Designing a nanobody against a bacterial VOC domain

The target is a bacterial protein containing a VOC domain, and the binder is a 122-residue nanobody.

Target sequence: MPRRVALVSLLVADYDEAIAFYVGKLGFSLVEDTDMGHGKRWVVVSPGGDGTQFLLARAVGEQAEAIGRQGGGRVWLFLHTDDFAGDHARMSQAGVRFLEEPRHEAYGTVVVFEDLSGNRWDLMQPKA

Starting nanobody: QVQLQESGGGSVQPGGSLTLSCAASGYKAEYYSSGWFRQAPGKENEGVAAILYLADITTYADSVKGRFTISRDNAKDTVYLRMNSLKPEDTAIYYCASRVRIRGGRFSADYWGQGTQVTVSS

Predicted complex (target, then binder):
């Protein structure tokens, strides 16, 4: 059985604000949202396909200092798309913060954006 | 196209056991939460059990805790409900479901099978 990364945890301040961002603004699907007791929820969102999904984890205690800082100031996560122009336009209209104009590189079209917490992502359409 | 097909229903005496199976197609079952719901005659549909994404978290309705076990075989894209110590009140049509969510004690789901009958009678 090949190994894969099943989940990446995204530290967030509030579950519902994070769901509104990832589902409402990025267009991800809400795969899971289940009460675990004591205010904890198991919340999973998916960009689609069969790849890695994301656990929206409410930060507690010292974890709060890591909100928005999980990539240490670098681009942390890389989101591939087969429709860059469509996704970029839709995300822009939804108010997603892009840190640059799209760049057309030899390897594809790419742009850096921030998630709701301030972590940096690439949106990238690889060259065919 | 997500499709879910239940099997394994039937009749059993009180105290007996049954195992229901749910074969999934159109997606990899390991990437979605799965669950079982049931509808008894004259009653509303209720969630029975769920197994969350990554299989290490299961949740059960209070009425079945300790008697029912949900499990998953990812190689076969199949979800099971093992039902032990069955009671007449467990008589219902049992539905397999996918993308199960539980908020405030209420189960919901996006995809549904056609159902399989379980009858527990003396």
């Amino acid at each position: 059985m090949p190994r894969r990364v099943a989940l990446v945890s995204l530290l967030v301040a509030d579950y519902d604000e994070a769901i509104a961002f990832y589902v409402g603004k990025l267009g991800f699907s809400l795969v899971e949202d289940t009460d675990m007791g004591h205010g904890k929820r198991w919340v999973v969102v998916s960009p689609g396909g069969d790849g890695t999904q994301f656990l929206l984890a409410r930060a507690v205690g010292e974890q709060a200092e890591a909100i928005g800082r999980q990539g240490g100031g670098r681009v942390w996560l890389f989101l591939h798309t087969d429709d860059f122009a469509g996704d970029h336009a839709r995300m822009s209209q939804a108010g997603v913060r892009f840190l640059e104009e799209p760049r057309h590189e030899a390897y594809g079209t790419v742009v850096v954006f921030e998630d709701l917490s301030g972590n940096r992502w690439d949106l990238m359409q690889p060259k065919a | 196209q997500v499709q879910l097909q239940e099997s394994g229903g039937g009749s059993v005496q009180p105290g007996g056991s049954l195992t229901l199976s749910c074969a999934a197609s159109g997606y990899k079952a390991e990437y979605y939460s799965s669950g079982w719901f049931r509808q008894a005659p004259g009653k509303e549909n209720e969630g029975v059990a769920a197994i969350l994404y990554l299989a290490d978290i299961t949740t059960y309705a209070d009425s079945v805790k300790g008697r029912f076990t949900i499990s998953r075989d990812n190689a076969k894209d199949t979800v099971y409900l093992r039902m032990n110590s069955l009671k007449p009140e467990d008589t219902a049509i049992y539905y397999c479901a996918s993308r199960v969510r539980i908020r405030g004690g209420r189960f919901s789901a996006d995809y549904w099978g056609q159902g399989t009958q379980v009858t527990v009678s003396s």

The site centers on the target's strand residues Ser29 to Met36, together with Leu7, Arg41, Trp42, Gln53 and nearby loops. Numbering is sequential along each chain, without an antibody scheme. All structures and binding effects here come from evaluating computer-generated models, and none is measured. Each step changes the working design, the best nanobody so far, and is compared with it.

1. What does R103D do to a CDR3 arginine that forms salt bridges with the target's Asp33 and Asp35 but also lies near its Arg41? The change is predicted to be harmful, and the starting design stays. No reliable binding arrangement emerges, probably because two salt bridges give way to repulsion between acids.

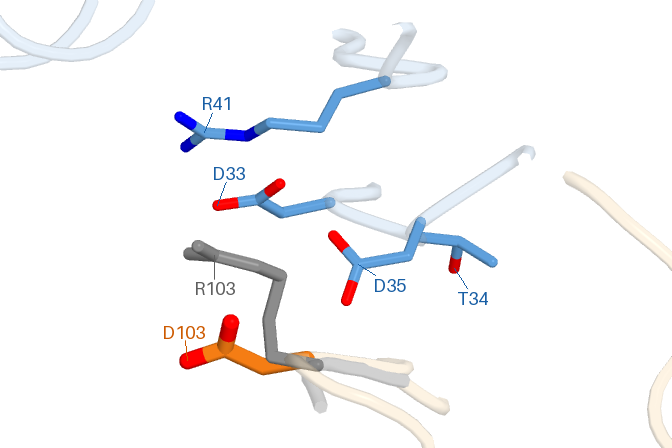
R103D laid onto the earlier pose, with the old side chain gray, the new one orange and target residues Asp33, Thr34, Asp35 and Arg41 blue. Only one of the repeated predictions is pictured each time, with dashes for its possible hydrogen bonds; only those that persist from model to model count as bonds in the text.

2. How does A55I fare in CDR2, where Ala55 has no steady target contact? It is expected to enhance affinity and enters the working design. Ile55 rests against the target's Trp42, and covering this aromatic surface seems to outweigh a lost contact between binder Ile57 and target Met36.

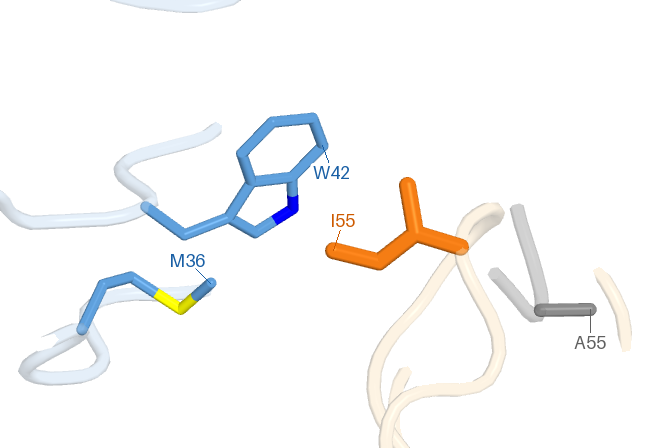
A55I with target residues Met36 and Trp42.

3. What follows from R101K, when Arg101 hydrogen-bonds to the backbone of target Leu30 and touches Leu30 and Asp33? The change is predicted to be beneficial and is kept. Lys101 preserves those contacts and adds target Glu32, so a slimmer positive side chain may fit this acidic stretch better. Elsewhere, binder Tyr53 leaves target Gln53, and binder Ile102 loses a backbone hydrogen bond to target Thr34.

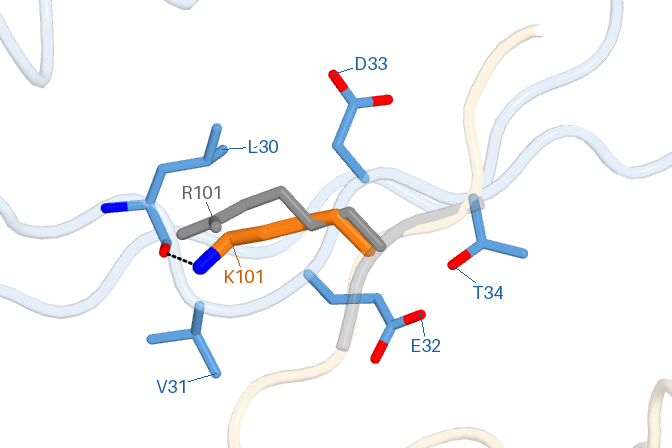
R101K with target residues Leu30 to Thr34.

4. What happens with E30D/L52Y/I57F? Beforehand, Glu30 has no steady partner, Leu52 lies against the target's Thr34 and Trp42, and Ile57 grazes its Met36. The variant is expected to be a stronger binder and becomes the working design. On the target, Tyr52 adds contact with Glu32 and a hydrogen bond to Thr34, Phe57 settles against Met36, and Asp30 makes a backbone hydrogen bond with Gln53. The pose also shifts, with binder Tyr32 gaining a hydrogen bond to target Arg4. The larger rings plausibly cover the surface better, but no change can be credited alone.

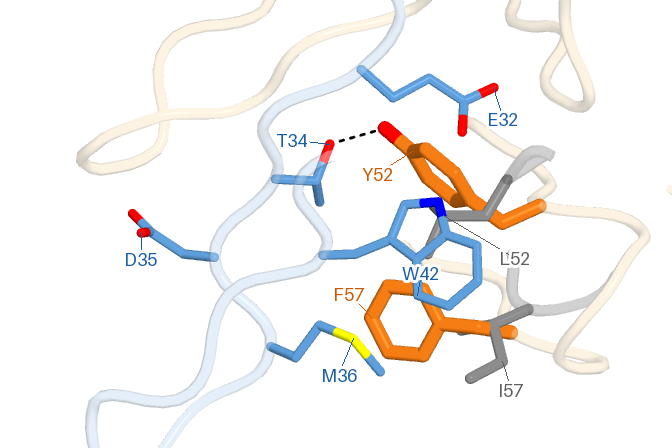
L52Y and I57F with target residues Glu32, Thr34, Met36 and Trp42.

5. Does Y53I matter, given that Tyr53 by now has no steady target contact? It is expected to reduce affinity and is dropped. Ile53 finds no partner either. Binder Tyr32 loses its hydrogen bond to target Arg4 while other contacts appear, so the contacts offer no clear explanation.

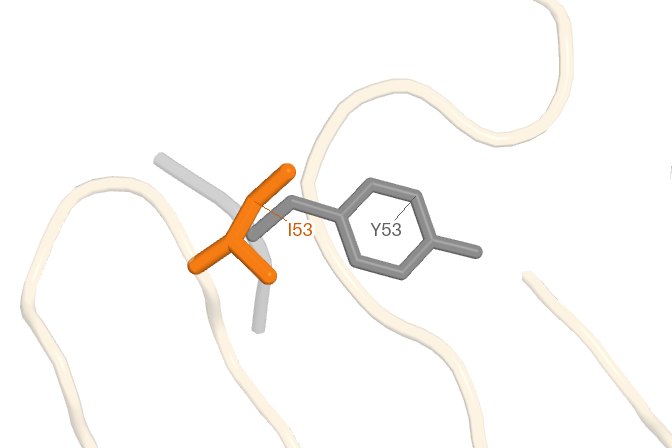
Y53I, with no target residue close enough to draw.

6. What about S34T/Y53I/D56S, at three positions without steady target contacts? This combination is superior by the score, and all three changes are carried forward. The new residues also lack steady partners, but CDR1 rearranges: Tyr27 meets the target's Gly49 and Asp50, and Lys28 meets its Met1, while a few other contacts go. The effect is presumably indirect, and since Y53I alone was unfavorable, context appears to matter.

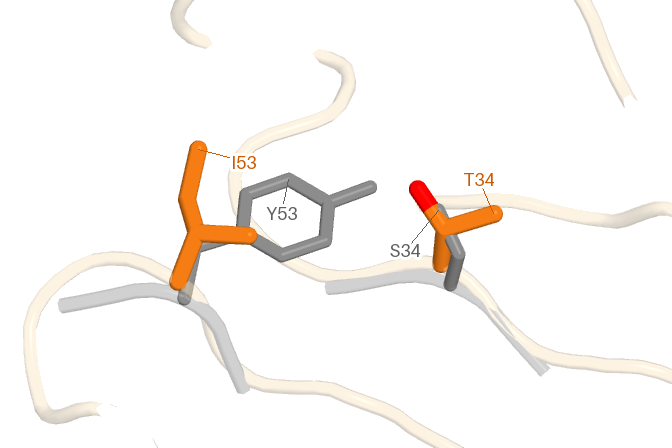
S34T and Y53I, with no target residue close enough to draw.

7. How does K101A affect a position that now hydrogen-bonds to the backbone of the target's Leu30 and Val31 and touches its Glu32 and Asp33? It is predicted to be highly deleterious, so Lys101 stays. The model cannot place the variant with confidence. Alanine probably lacks the reach and charge that lysine and arginine both supply.

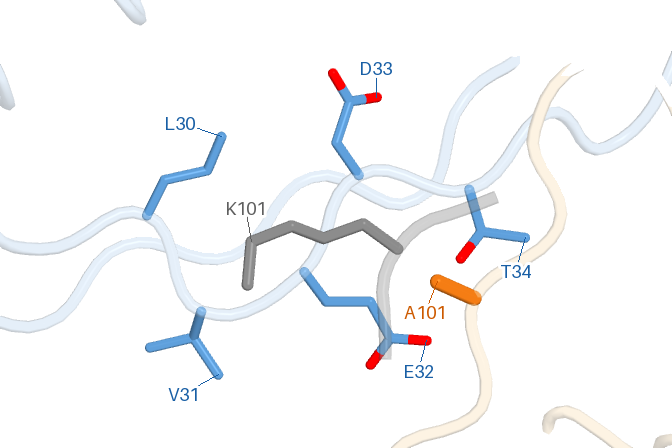
K101A with target residues Leu30 to Thr34.

8. What comes of Y27R/R99I/R103I? Tyr27 lies on the target's Gly49 and Asp50, Arg99 hydrogen-bonds to its Ser29 and touches its Val31, and Arg103 pairs with its two aspartates. The variant is expected to be a much weaker binder and is set aside. Its placement is uncertain. Losing the salt bridges is a likely cause, though the other changes may contribute.

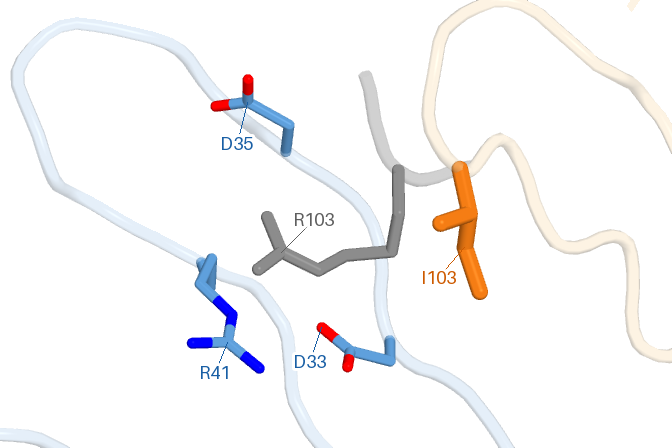
R103I with target residues Asp33, Asp35 and Arg41.

9. Where does L54P/V100I/R103Q lead? Leu54 contacts the target's Ala6 and Leu7, Val100 skims its Val31 to Thr34, and Arg103 holds the salt bridges. The set is predicted to be very harmful and is not kept. No dependable pose is found. Glutamine is polar but cannot replace the charge, and proline may distort CDR2; these effects cannot be separated.

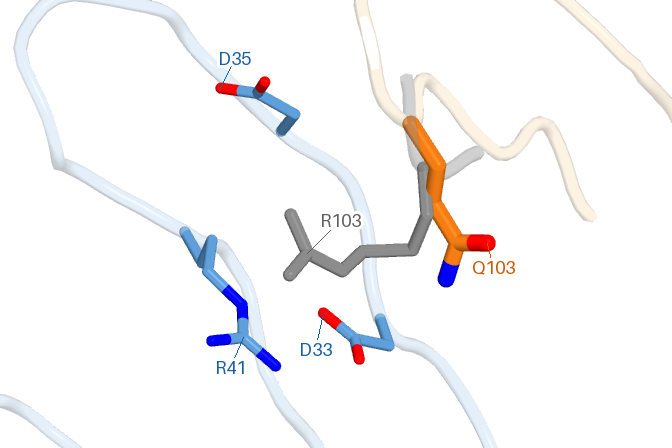
R103Q with target residues Asp33, Asp35 and Arg41.

10. What is the effect of I55Y/R99P/R103I, which replaces the binder's contacts with target Trp42, with Ser29 and Val31, and with the aspartate pair? It is far inferior by the score, and the working design stands. Without a trustworthy pose, Tyr55 cannot be judged, and removing both arginines could suffice to explain the result.

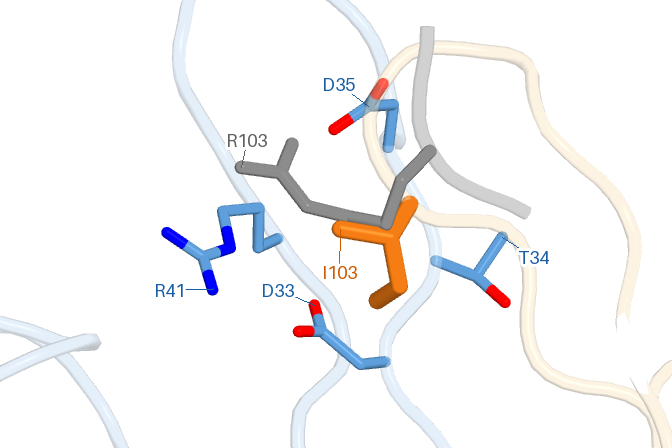
R103I laid onto the earlier pose, with target residues Asp33 to Asp35 and Arg41.

11. How does R103E fare in place of the arginine beside the target's Asp33, Asp35 and Arg41? It is expected to reduce affinity sharply and is discarded. Again no convincing complex forms. With step 1, this suggests that the two aspartates govern this spot, and that an acid of either length gains too little from Arg41.

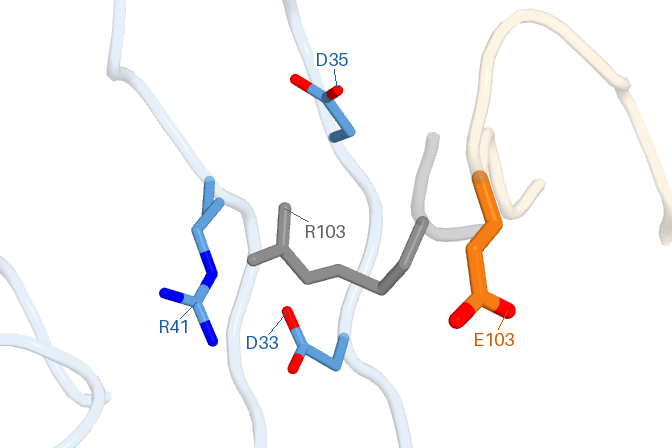
R103E with target residues Asp33, Asp35 and Arg41.

12. What does S33K/R99Y/I102P bring? Ser33 hydrogen-bonds to the target's Glu32, Arg99 to its Ser29, and Ile102 pairs backbone to backbone with its Asp33 and Asp35. The trio is predicted to be strongly deleterious and is left behind. The binding geometry is unresolved. Proline has no amide hydrogen and could break the backbone pairing, although either bulky replacement might also interfere.

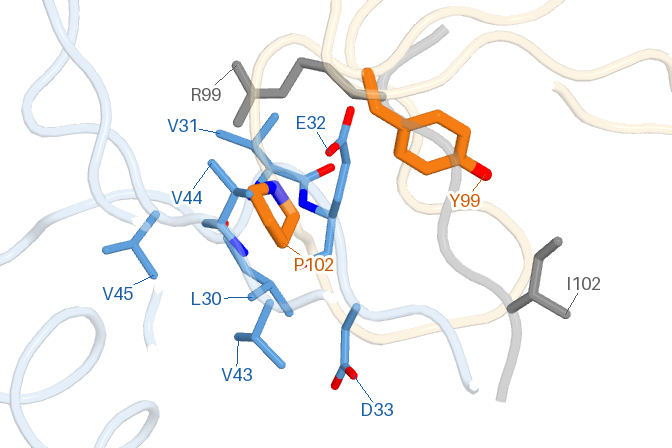
I102P and R99Y laid onto the earlier pose, with target residues Leu30 to Asp33 and Val43 to Val45.

13. What happens with D110Y, where Asp110 only brushes the target's Leu30? A much weaker binder is expected, so Asp110 remains. The model settles on no clear pose, which so faint a contact does not explain. The aspartate may help shape CDR3.

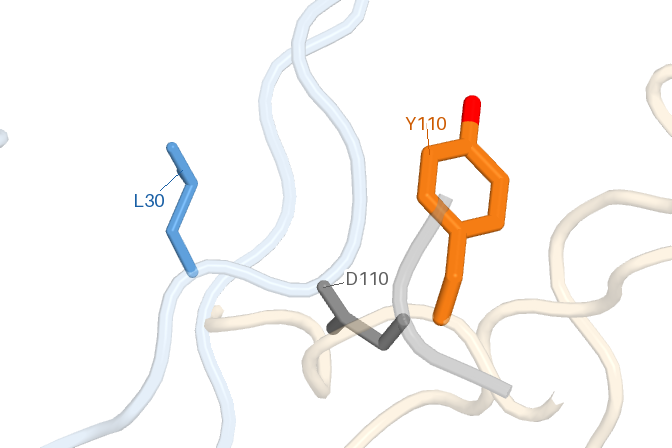
D110Y laid onto the earlier pose, with target residue Leu30.

14. What results from Y27N/R99D/K101T? On the target, Tyr27 touches Gly49 and Asp50, Arg99 touches Ser29 and Val31, and Lys101 runs along Leu30 to Asp33. The changes are predicted to be very harmful and are dropped. No credible arrangement appears. Shortening Lys101 echoes step 7, and adding an acid near an acidic strand may compound the loss.

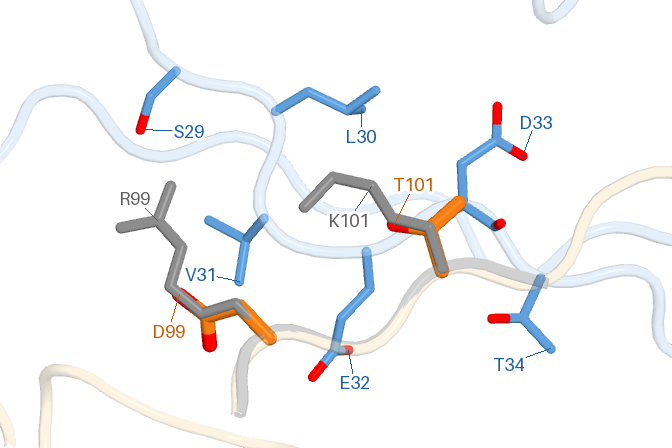
K101T and R99D laid onto the earlier pose, with target residues Ser29 to Thr34.

15. How much does V100T matter, when Val100 only lightly touches the target's Val31 to Thr34? It is expected to reduce affinity greatly, and valine is retained. Thr100 still grazes target Glu32 and Thr34, but binder Lys28 loses target Met1, and both Lys28 and Ala29 lose backbone hydrogen bonds to target Asp50. Valine's nonpolar side chain may help position the loops, though the link is unclear.

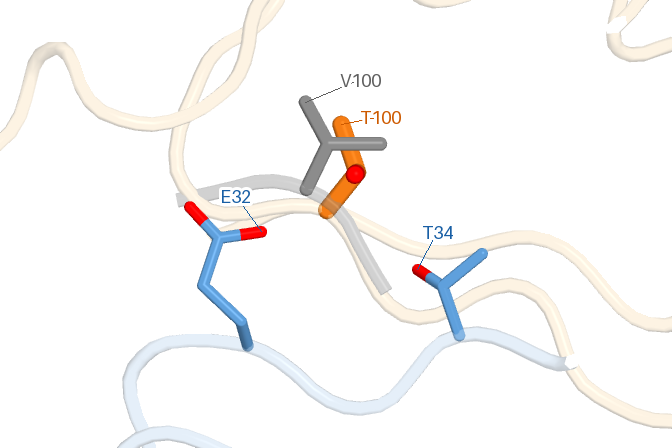
V100T with target residues Glu32 and Thr34.

16. What does Y27K/S33L/R99W do, given that Tyr27 rests on the target's Gly49 and Asp50, Ser33 bonds to its Glu32, and Arg99 bonds to its Ser29? The variant is far inferior by the score and is not adopted. It has no well-defined pose. Bulky replacements could disrupt both polar contacts, but their individual costs are unknown.

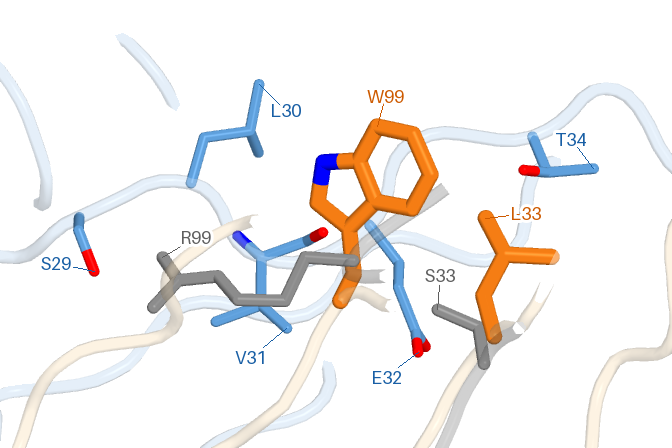
R99W and S33L laid onto the earlier pose, with target residues Ser29 to Glu32 and Thr34.

The best design overall comes from step 6 and carries E30D/S34T/L52Y/Y53I/A55I/D56S/I57F/R101K. It is expected to be a much stronger binder than the start, and its interface is modelled with confidence.

Final nanobody: QVQLQESGGGSVQPGGSLTLSCAASGYKADYYSTGWFRQAPGKENEGVAAIYILISFTTYADSVKGRFTISRDNAKDTVYLRMNSLKPEDTAIYYCASRVKIRGGRFSADYWGQGTQVTVSS

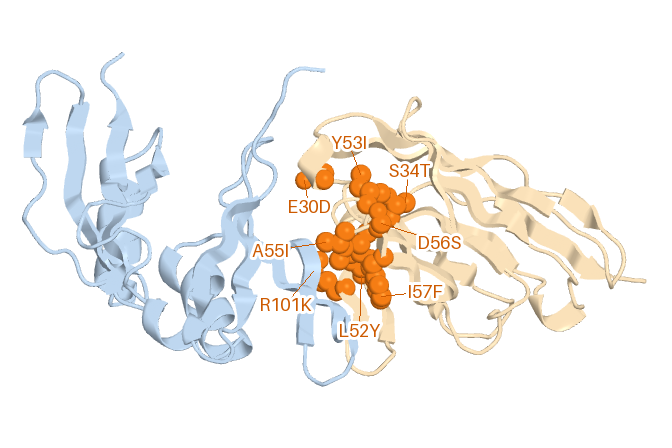
The final complex, with the target pale blue, the binder pale orange and side chains that differ from the start as orange spheres.

The predictions favor a binder whose CDR3 follows the target's acidic strand, with Arg103 at target Asp33 and Asp35, Lys101 along target Leu30 to Asp33, and the backbone of Ile102 and Gly104 bonded to the strand. In CDR2 they favor hydrophobic and aromatic side chains: Ile55 and Tyr52 on the target's Trp42, Phe57 on its Met36, and Leu54 on its Ala6 and Leu7. Binder Tyr27, Ser33 and Arg99 complete the interface, though none was changed alone. The models argue against acids at binder position 103, short side chains at 101 and, less certainly, prolines in the contact loops. They also favor keeping the binder's Val100 and Asp110, despite how little either touches the target.